# Nanobody mutations against a Streptomyces acetyltransferase

The target is an acetyltransferase from Streptomyces.

Target sequence: MGVVIRTATGADRELVVGLLDEAFQDDPVSGWVFPGAEYRRATHHRLMAAFTDIVLDAGRIDLTEDGSACALWMPTPAGEHDEDDDGPALVREAVDPANERVELIGRLTAEIHPAERAHEYLWMIGVRPGRQGEGLGGALIGSVLDRCDDDGVPAYLEASSARSRRLYERLGFELLGSPLELPDGPPMFPMWREPRATAS

Starting nanobody, numbered sequentially like the target: QVQLQESGGGLVQAGGSLRLSCAASGTTFNIVINGWYRQAPGKERELVAGIFPGGTTFYADSVKSRFTISRDNAKNTVYLQMNSLKPEDTAVYYCAAAKVGYKFTLYWGQGTQVTVSS

Every structure and binding outcome here comes from computation, not from experiment.

## Step 1: T56Q and L106H

With T56Q in CDR2 and L106H in CDR3, the nanobody is predicted to bind much more weakly than the starting baseline. In the baseline, Thr56 hydrogen-bonds to target Arg13 and Leu106 rests against target Asp86. The mutant cannot be placed reliably, so neither mutation can be singled out. Both are dropped.

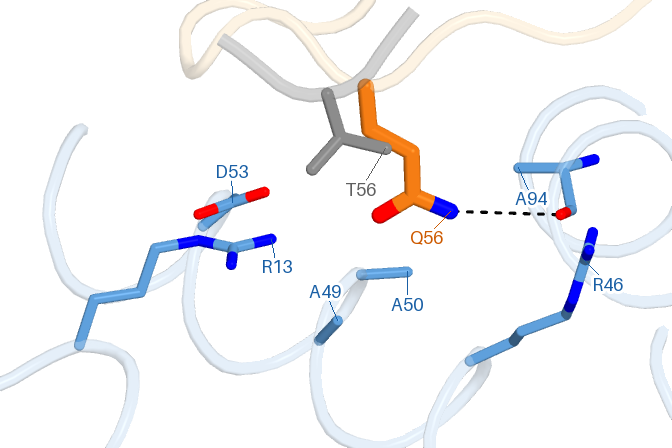
T56Q near target Arg13, Ala50 and Asp53, with the old side chain gray, the new one orange and target residues blue. Here and below, any dashes link polar atoms that lie close in one sampled model; the text counts only contacts that most of the models share.

## Step 2: I33L and Y102R

I33L in CDR1 and Y102R in CDR3 give a large predicted gain and form the new baseline. Ile33 has no consistent partner, whereas Leu33 reaches Leu90 on a target helix, as binder Leu106 now does too. Tyr102 lies against target Thr76, Pro77 and His113. Arg102 gives up Thr76, adds Gly79 and Ala115, and hydrogen-bonds to the loop backbone at His113 and Pro114. Nonpolar burial and arginine's hydrogen-bond donors may both help, but their shares are unknown.

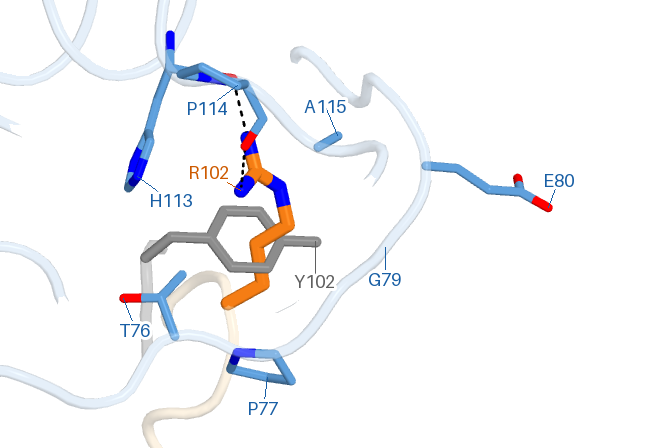
Y102R with target Thr76, Pro77, His113, Pro114 and Ala115.

## Step 3: L106I

L106I in CDR3 leaves predicted binding about the same, and the baseline keeps leucine. Ile106 retains the contacts with target Asp86 and Leu90 but loses the backbone hydrogen bond to Asp86. Either aliphatic shape seems to fit, and that bond appears dispensable.

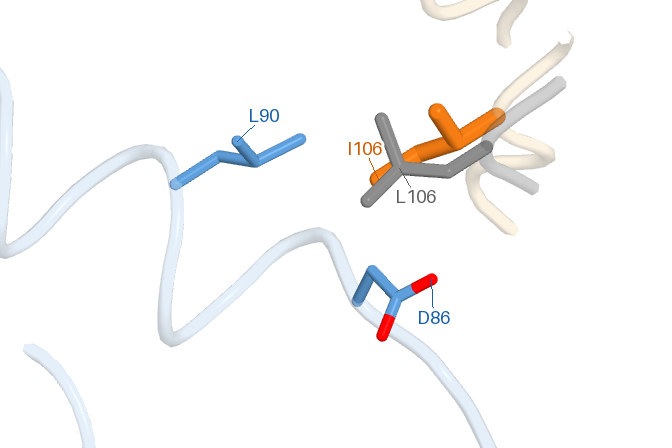
L106I with target Asp86 and Leu90.

## Step 4: V100I

The CDR3 mutation V100I is predicted to bind more tightly and joins the baseline. Val100 touches target Met74, while Ile100 also reaches Trp123. Both partners are nonpolar strand residues, and the extra carbon probably fills space beside them while preserving valine's branching near the backbone.

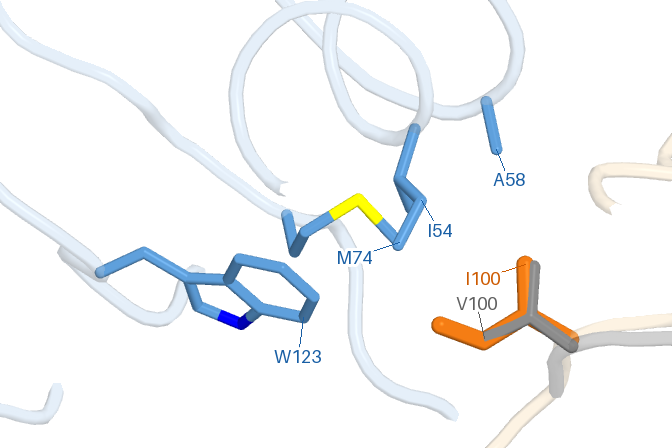
V100I with target Met74 and Trp123.

## Step 5: A98I

A98I in CDR3 brings a large predicted loss and is discarded. Ala98 only grazes target Leu90, and Ile98 makes fuller contact. However, binder Val32 loses target Asp57, binder Lys103 loses Asp85, and binder Phe104 loses Ile54. The added bulk may push the binding loops out of place.

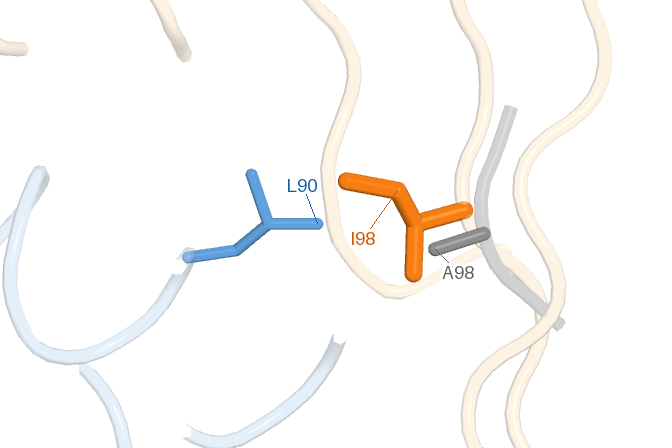
A98I beside target Leu90.

## Step 6: I100M

By the model, I100M in CDR3 makes binding less likely, so isoleucine stays. Met100 keeps target Met74 and Trp123 and adds Ala58. Elsewhere, binder Val32 loses target Asp57, and binder Phe104 and Leu106 lose interactions with target Asp86. A flexible, unbranched chain may support the loop less well than isoleucine.

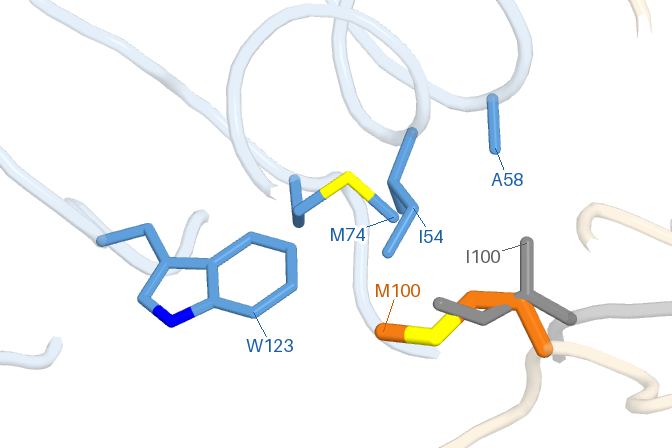
I100M with target Ala58, Met74 and Trp123.

## Step 7: L33K

A large predicted loss follows L33K in CDR1, and the baseline stands. Leu33 sits against target Leu90, but the lysine variant has no dependable binding arrangement. Burying a charge against that nonpolar side chain is a likely cost, even with target Glu93 nearby.

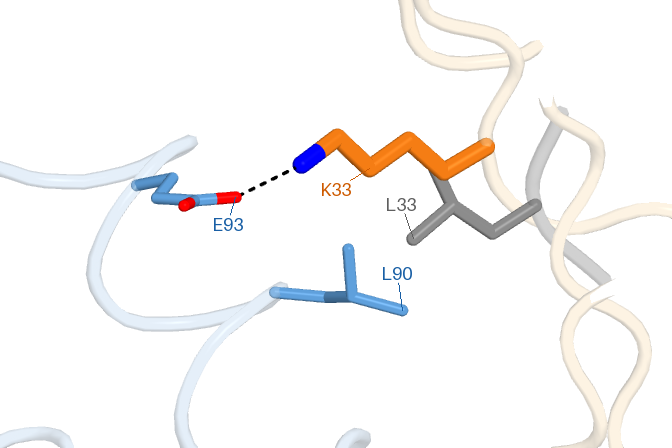
L33K near target Leu90 and Glu93.

## Step 8: V32M and P53Y

V32M in CDR1 with P53Y in CDR2 is predicted to bind much more weakly, and neither is kept. Met32 adds target Asp53 to valine's partners, Ile54 and Asp57, while Tyr53 touches Asp57 as proline does. Binder Gly54 gains a backbone hydrogen bond to target Arg13. Binder Ile100, however, trades target Met74 and Trp123 for Ile54 and Ala58, and binder Phe104 loses Asp86. Together, the larger residues seem to shift the nanobody along the target.

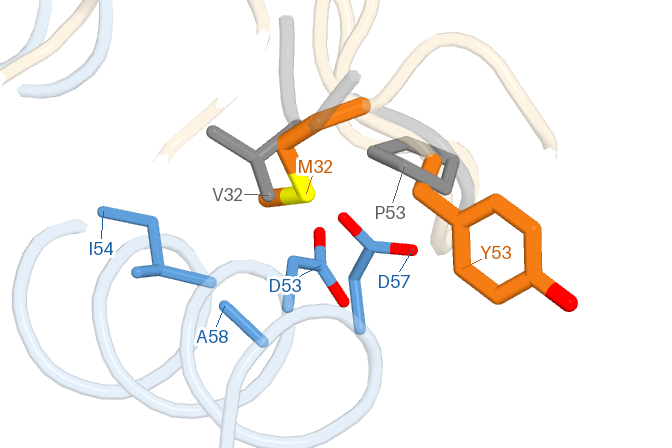
V32M and P53Y with target Asp53, Ile54, Asp57 and Ala58.

## Step 9: N30M and F104N

Combining N30M in CDR1 with F104N in CDR3 makes binding far less likely by the model, and both are dropped. Asn30 only brushes target Asp57 and Ala58. Phe104 contacts target Ile54, Asp86 and Gly87, and its backbone hydrogen-bonds to Asp85 and Asp86. The mutant yields no trustworthy complex. Losing a well-engaged hydrophobic side chain is a plausible cause, though Met30 may contribute.

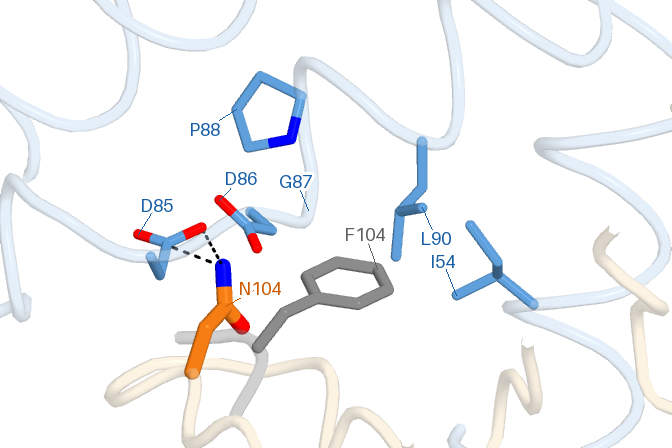
F104N near target Ile54, Asp85, Asp86 and Gly87.

## Step 10: I31W

I31W in CDR1 produces a large predicted loss and is set aside. Both side chains merely skim target Asp57, so the large ring adds little contact. Binder Lys103 gains target Asp82, but binder Ile100 loses Trp123, and binder Phe104 and Leu106 lose interactions with Asp86. The effect is probably indirect, through loop positioning.

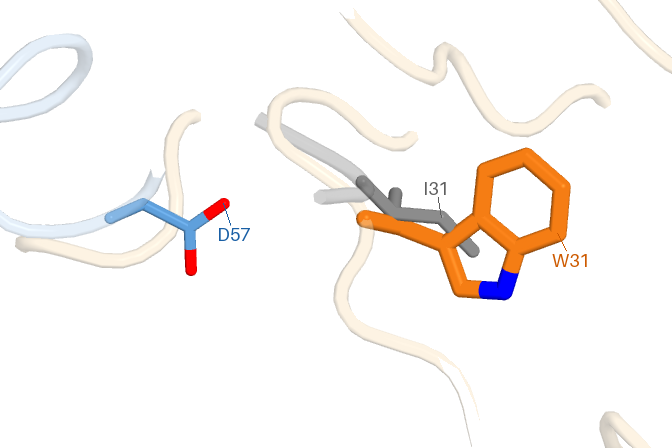
I31W near target Asp57.

## Step 11: R102W

With R102W in CDR3, the design is predicted to bind much more weakly, so arginine remains. Trp102 spreads across target Thr76, Gly79 to His81, and His113 to Ala115, and hydrogen-bonds to the Glu80 backbone. It forfeits arginine's bonds to the His113 and Pro114 backbone, and binder Leu106 loses its bond to target Asp86. Well-placed donors and a positive charge seem to suit this acidic region better than broad aromatic contact.

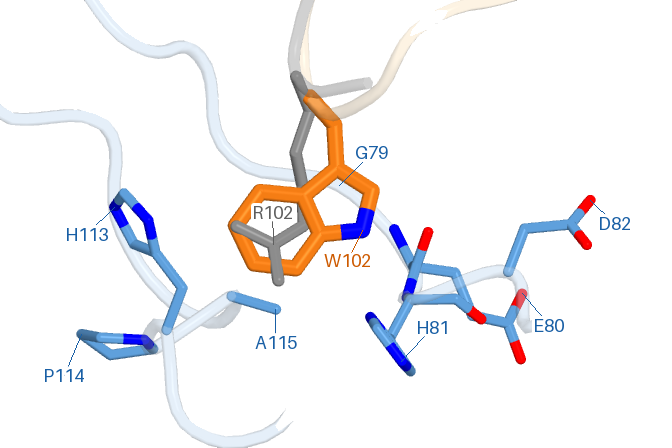
R102W with target Glu80, His81, His113, Pro114 and Ala115.

## Step 12: L106F

The predicted loss from L106F in CDR3 is large, and the baseline is unchanged. Phe106 keeps target Asp86 and Leu90 and adds Gly87, but lacks leucine's backbone hydrogen bond. Binder Arg102 rearranges, exchanging its interactions with target Pro77 and Pro114 for a Glu80 salt bridge and a bond to the Ala110 backbone. Since isoleucine is tolerated without the bond at 106, the ring's bulk is the likelier problem.

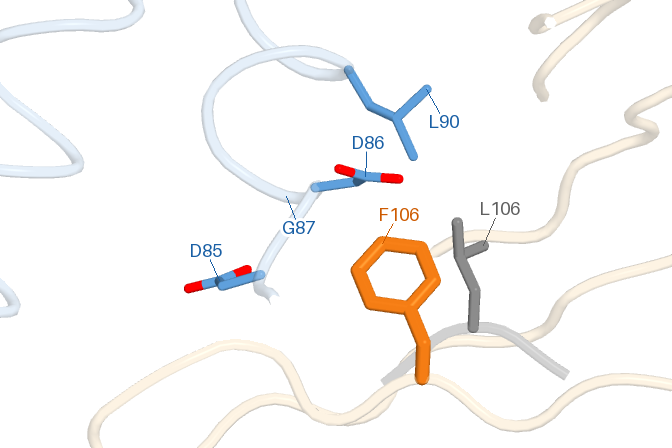
L106F with target Asp86, Gly87 and Leu90.

## Step 13: T57I

T57I in CDR2 is predicted to bind more weakly and is not retained. Either residue makes only marginal contact with target Arg46. Binder Thr56 gains a backbone hydrogen bond to target Asp53, while binder Phe104 and Leu106 lose interactions with Asp86. The local contacts do not explain the result.

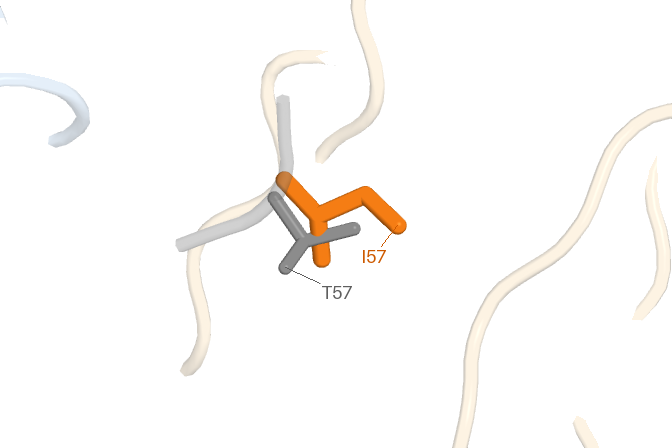
T57I, with no target residue close enough to be drawn.

## Step 14: V32I and I100L

V32I in CDR1 and I100L in CDR3 together cause a large predicted loss and are dropped. Ile32 loosens valine's contacts with target Ile54 and Asp57. Leu100 keeps target Met74 but misses Trp123, and binder Phe104 loses Ile54. Shape appears to matter even among similar hydrophobic residues, although either mutation could be responsible.

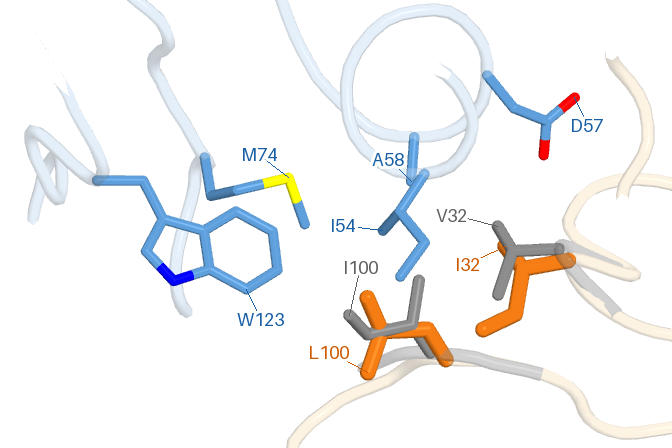
I100L and V32I with target Ile54, Asp57, Met74 and Trp123.

## Step 15: F52H

F52H in CDR2 is far less likely to bind, by the model, so phenylalanine stays. Phe52 nestles among target helix residues Ala50, Asp53, Ile54 and Ala94, whereas the histidine variant finds no well-defined fit. A smaller, polar ring probably suits this mostly nonpolar patch poorly.

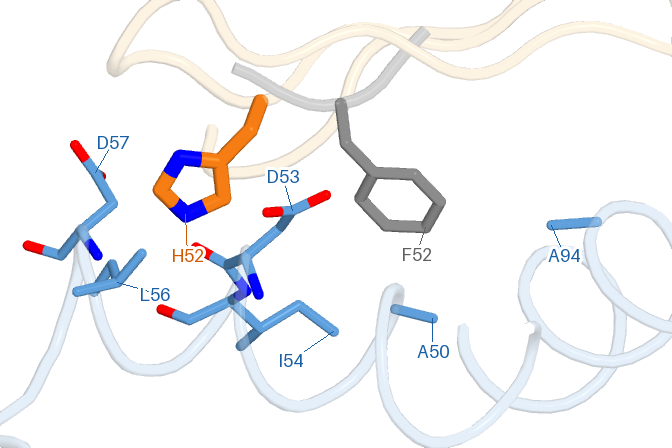
F52H near target Ala50, Asp53, Ile54 and Ala94.

## Step 16: G54V

G54V in CDR2 gives a predicted gain and enters the baseline. Gly54 scarcely meets target Arg13 and Asp53, while Val54 settles against Asp53. Binder Leu33 gains target Val91, framework Tyr37 gains Leu90, and binder Phe104 forms a backbone hydrogen bond with Gly87. Side-chain contacts from binder Val32 to Asp57 and from Phe104 to Asp86 disappear. Filling the gap may seat the nanobody better against the helix bearing Leu90.

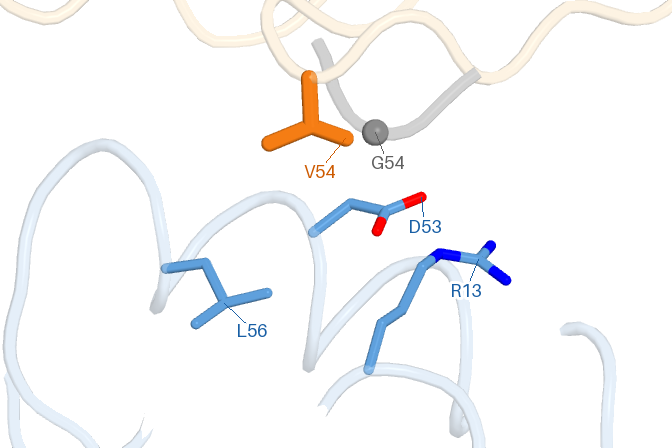
G54V with target Arg13, Asp53 and Leu56.

## Step 17: P53A and F104L

P53A in CDR2 with F104L in CDR3 is predicted to bind more tightly, and both are carried forward. Ala53 preserves proline's contact with target Asp57. Leu104 keeps target Gly87, including the backbone bond, and Pro88, but gives up Val91 and the bonds to Asp85 and Asp86. Binder Val54 gains target Asp57, binder Lys103 gains Ala110, and the Arg102 backbone bonds to target His113. Hydrogen bonds from binder Thr56, Leu106 and Tyr107 to target Arg13, Asp86 and Glu83, respectively, are lost. The smaller residues may let the loops settle, but neither is tested alone.

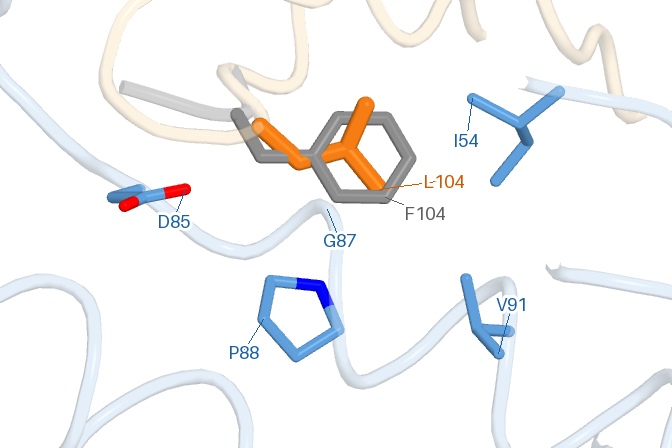
F104L with target Ile54, Asp85, Gly87, Pro88 and Val91.

## The resulting design

The best design is that of step 17, carrying I33L, P53A, G54V, V100I, Y102R and F104L. It has a confidently modelled interface and is predicted to bind much more tightly than the starting nanobody.

Final sequence: QVQLQESGGGLVQAGGSLRLSCAASGTTFNIVLNGWYRQAPGKERELVAGIFAVGTTFYADSVKSRFTISRDNAKNTVYLQMNSLKPEDTAVYYCAAAKIGRKLTLYWGQGTQVTVSS

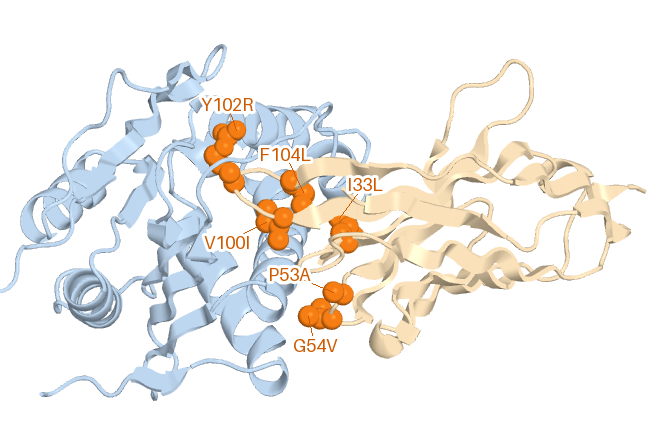
The final complex, with the target pale blue, the binder pale orange and side chains that differ from the start as orange spheres.

## What this target wants from a binder

The predictions favor close nonpolar packing against the target's helices. Binder Phe52 covers target Ala50, Ile54 and Ala94, while Leu33 meets Leu90 and Val91. Binder Tyr37, Leu47 and Phe58 extend that surface across target Leu90, Glu93 and Ala94, though they are never varied. Compact residues at binder positions 32, 53 and 54 suit the helix running from target Asp53 to Asp57.

In CDR3, the model prefers isoleucine at 100 against target Met74, although its Trp123 contact does not persist in the final complex. It favors arginine at 102, bonding to the target backbone around His113, a hydrophobic residue such as leucine at 104 beside target Gly87 and Pro88, and leucine or isoleucine at 106 beside target Asp86.

The predictions argue against lysine at binder position 33, histidine at 52, isoleucine at 57, methionine at 100, added bulk at 31 or 98, and large rings at 102 or 106. Several such mutations add local contacts while disturbing others, so the fit of the whole interface is a better guide than any one new contact.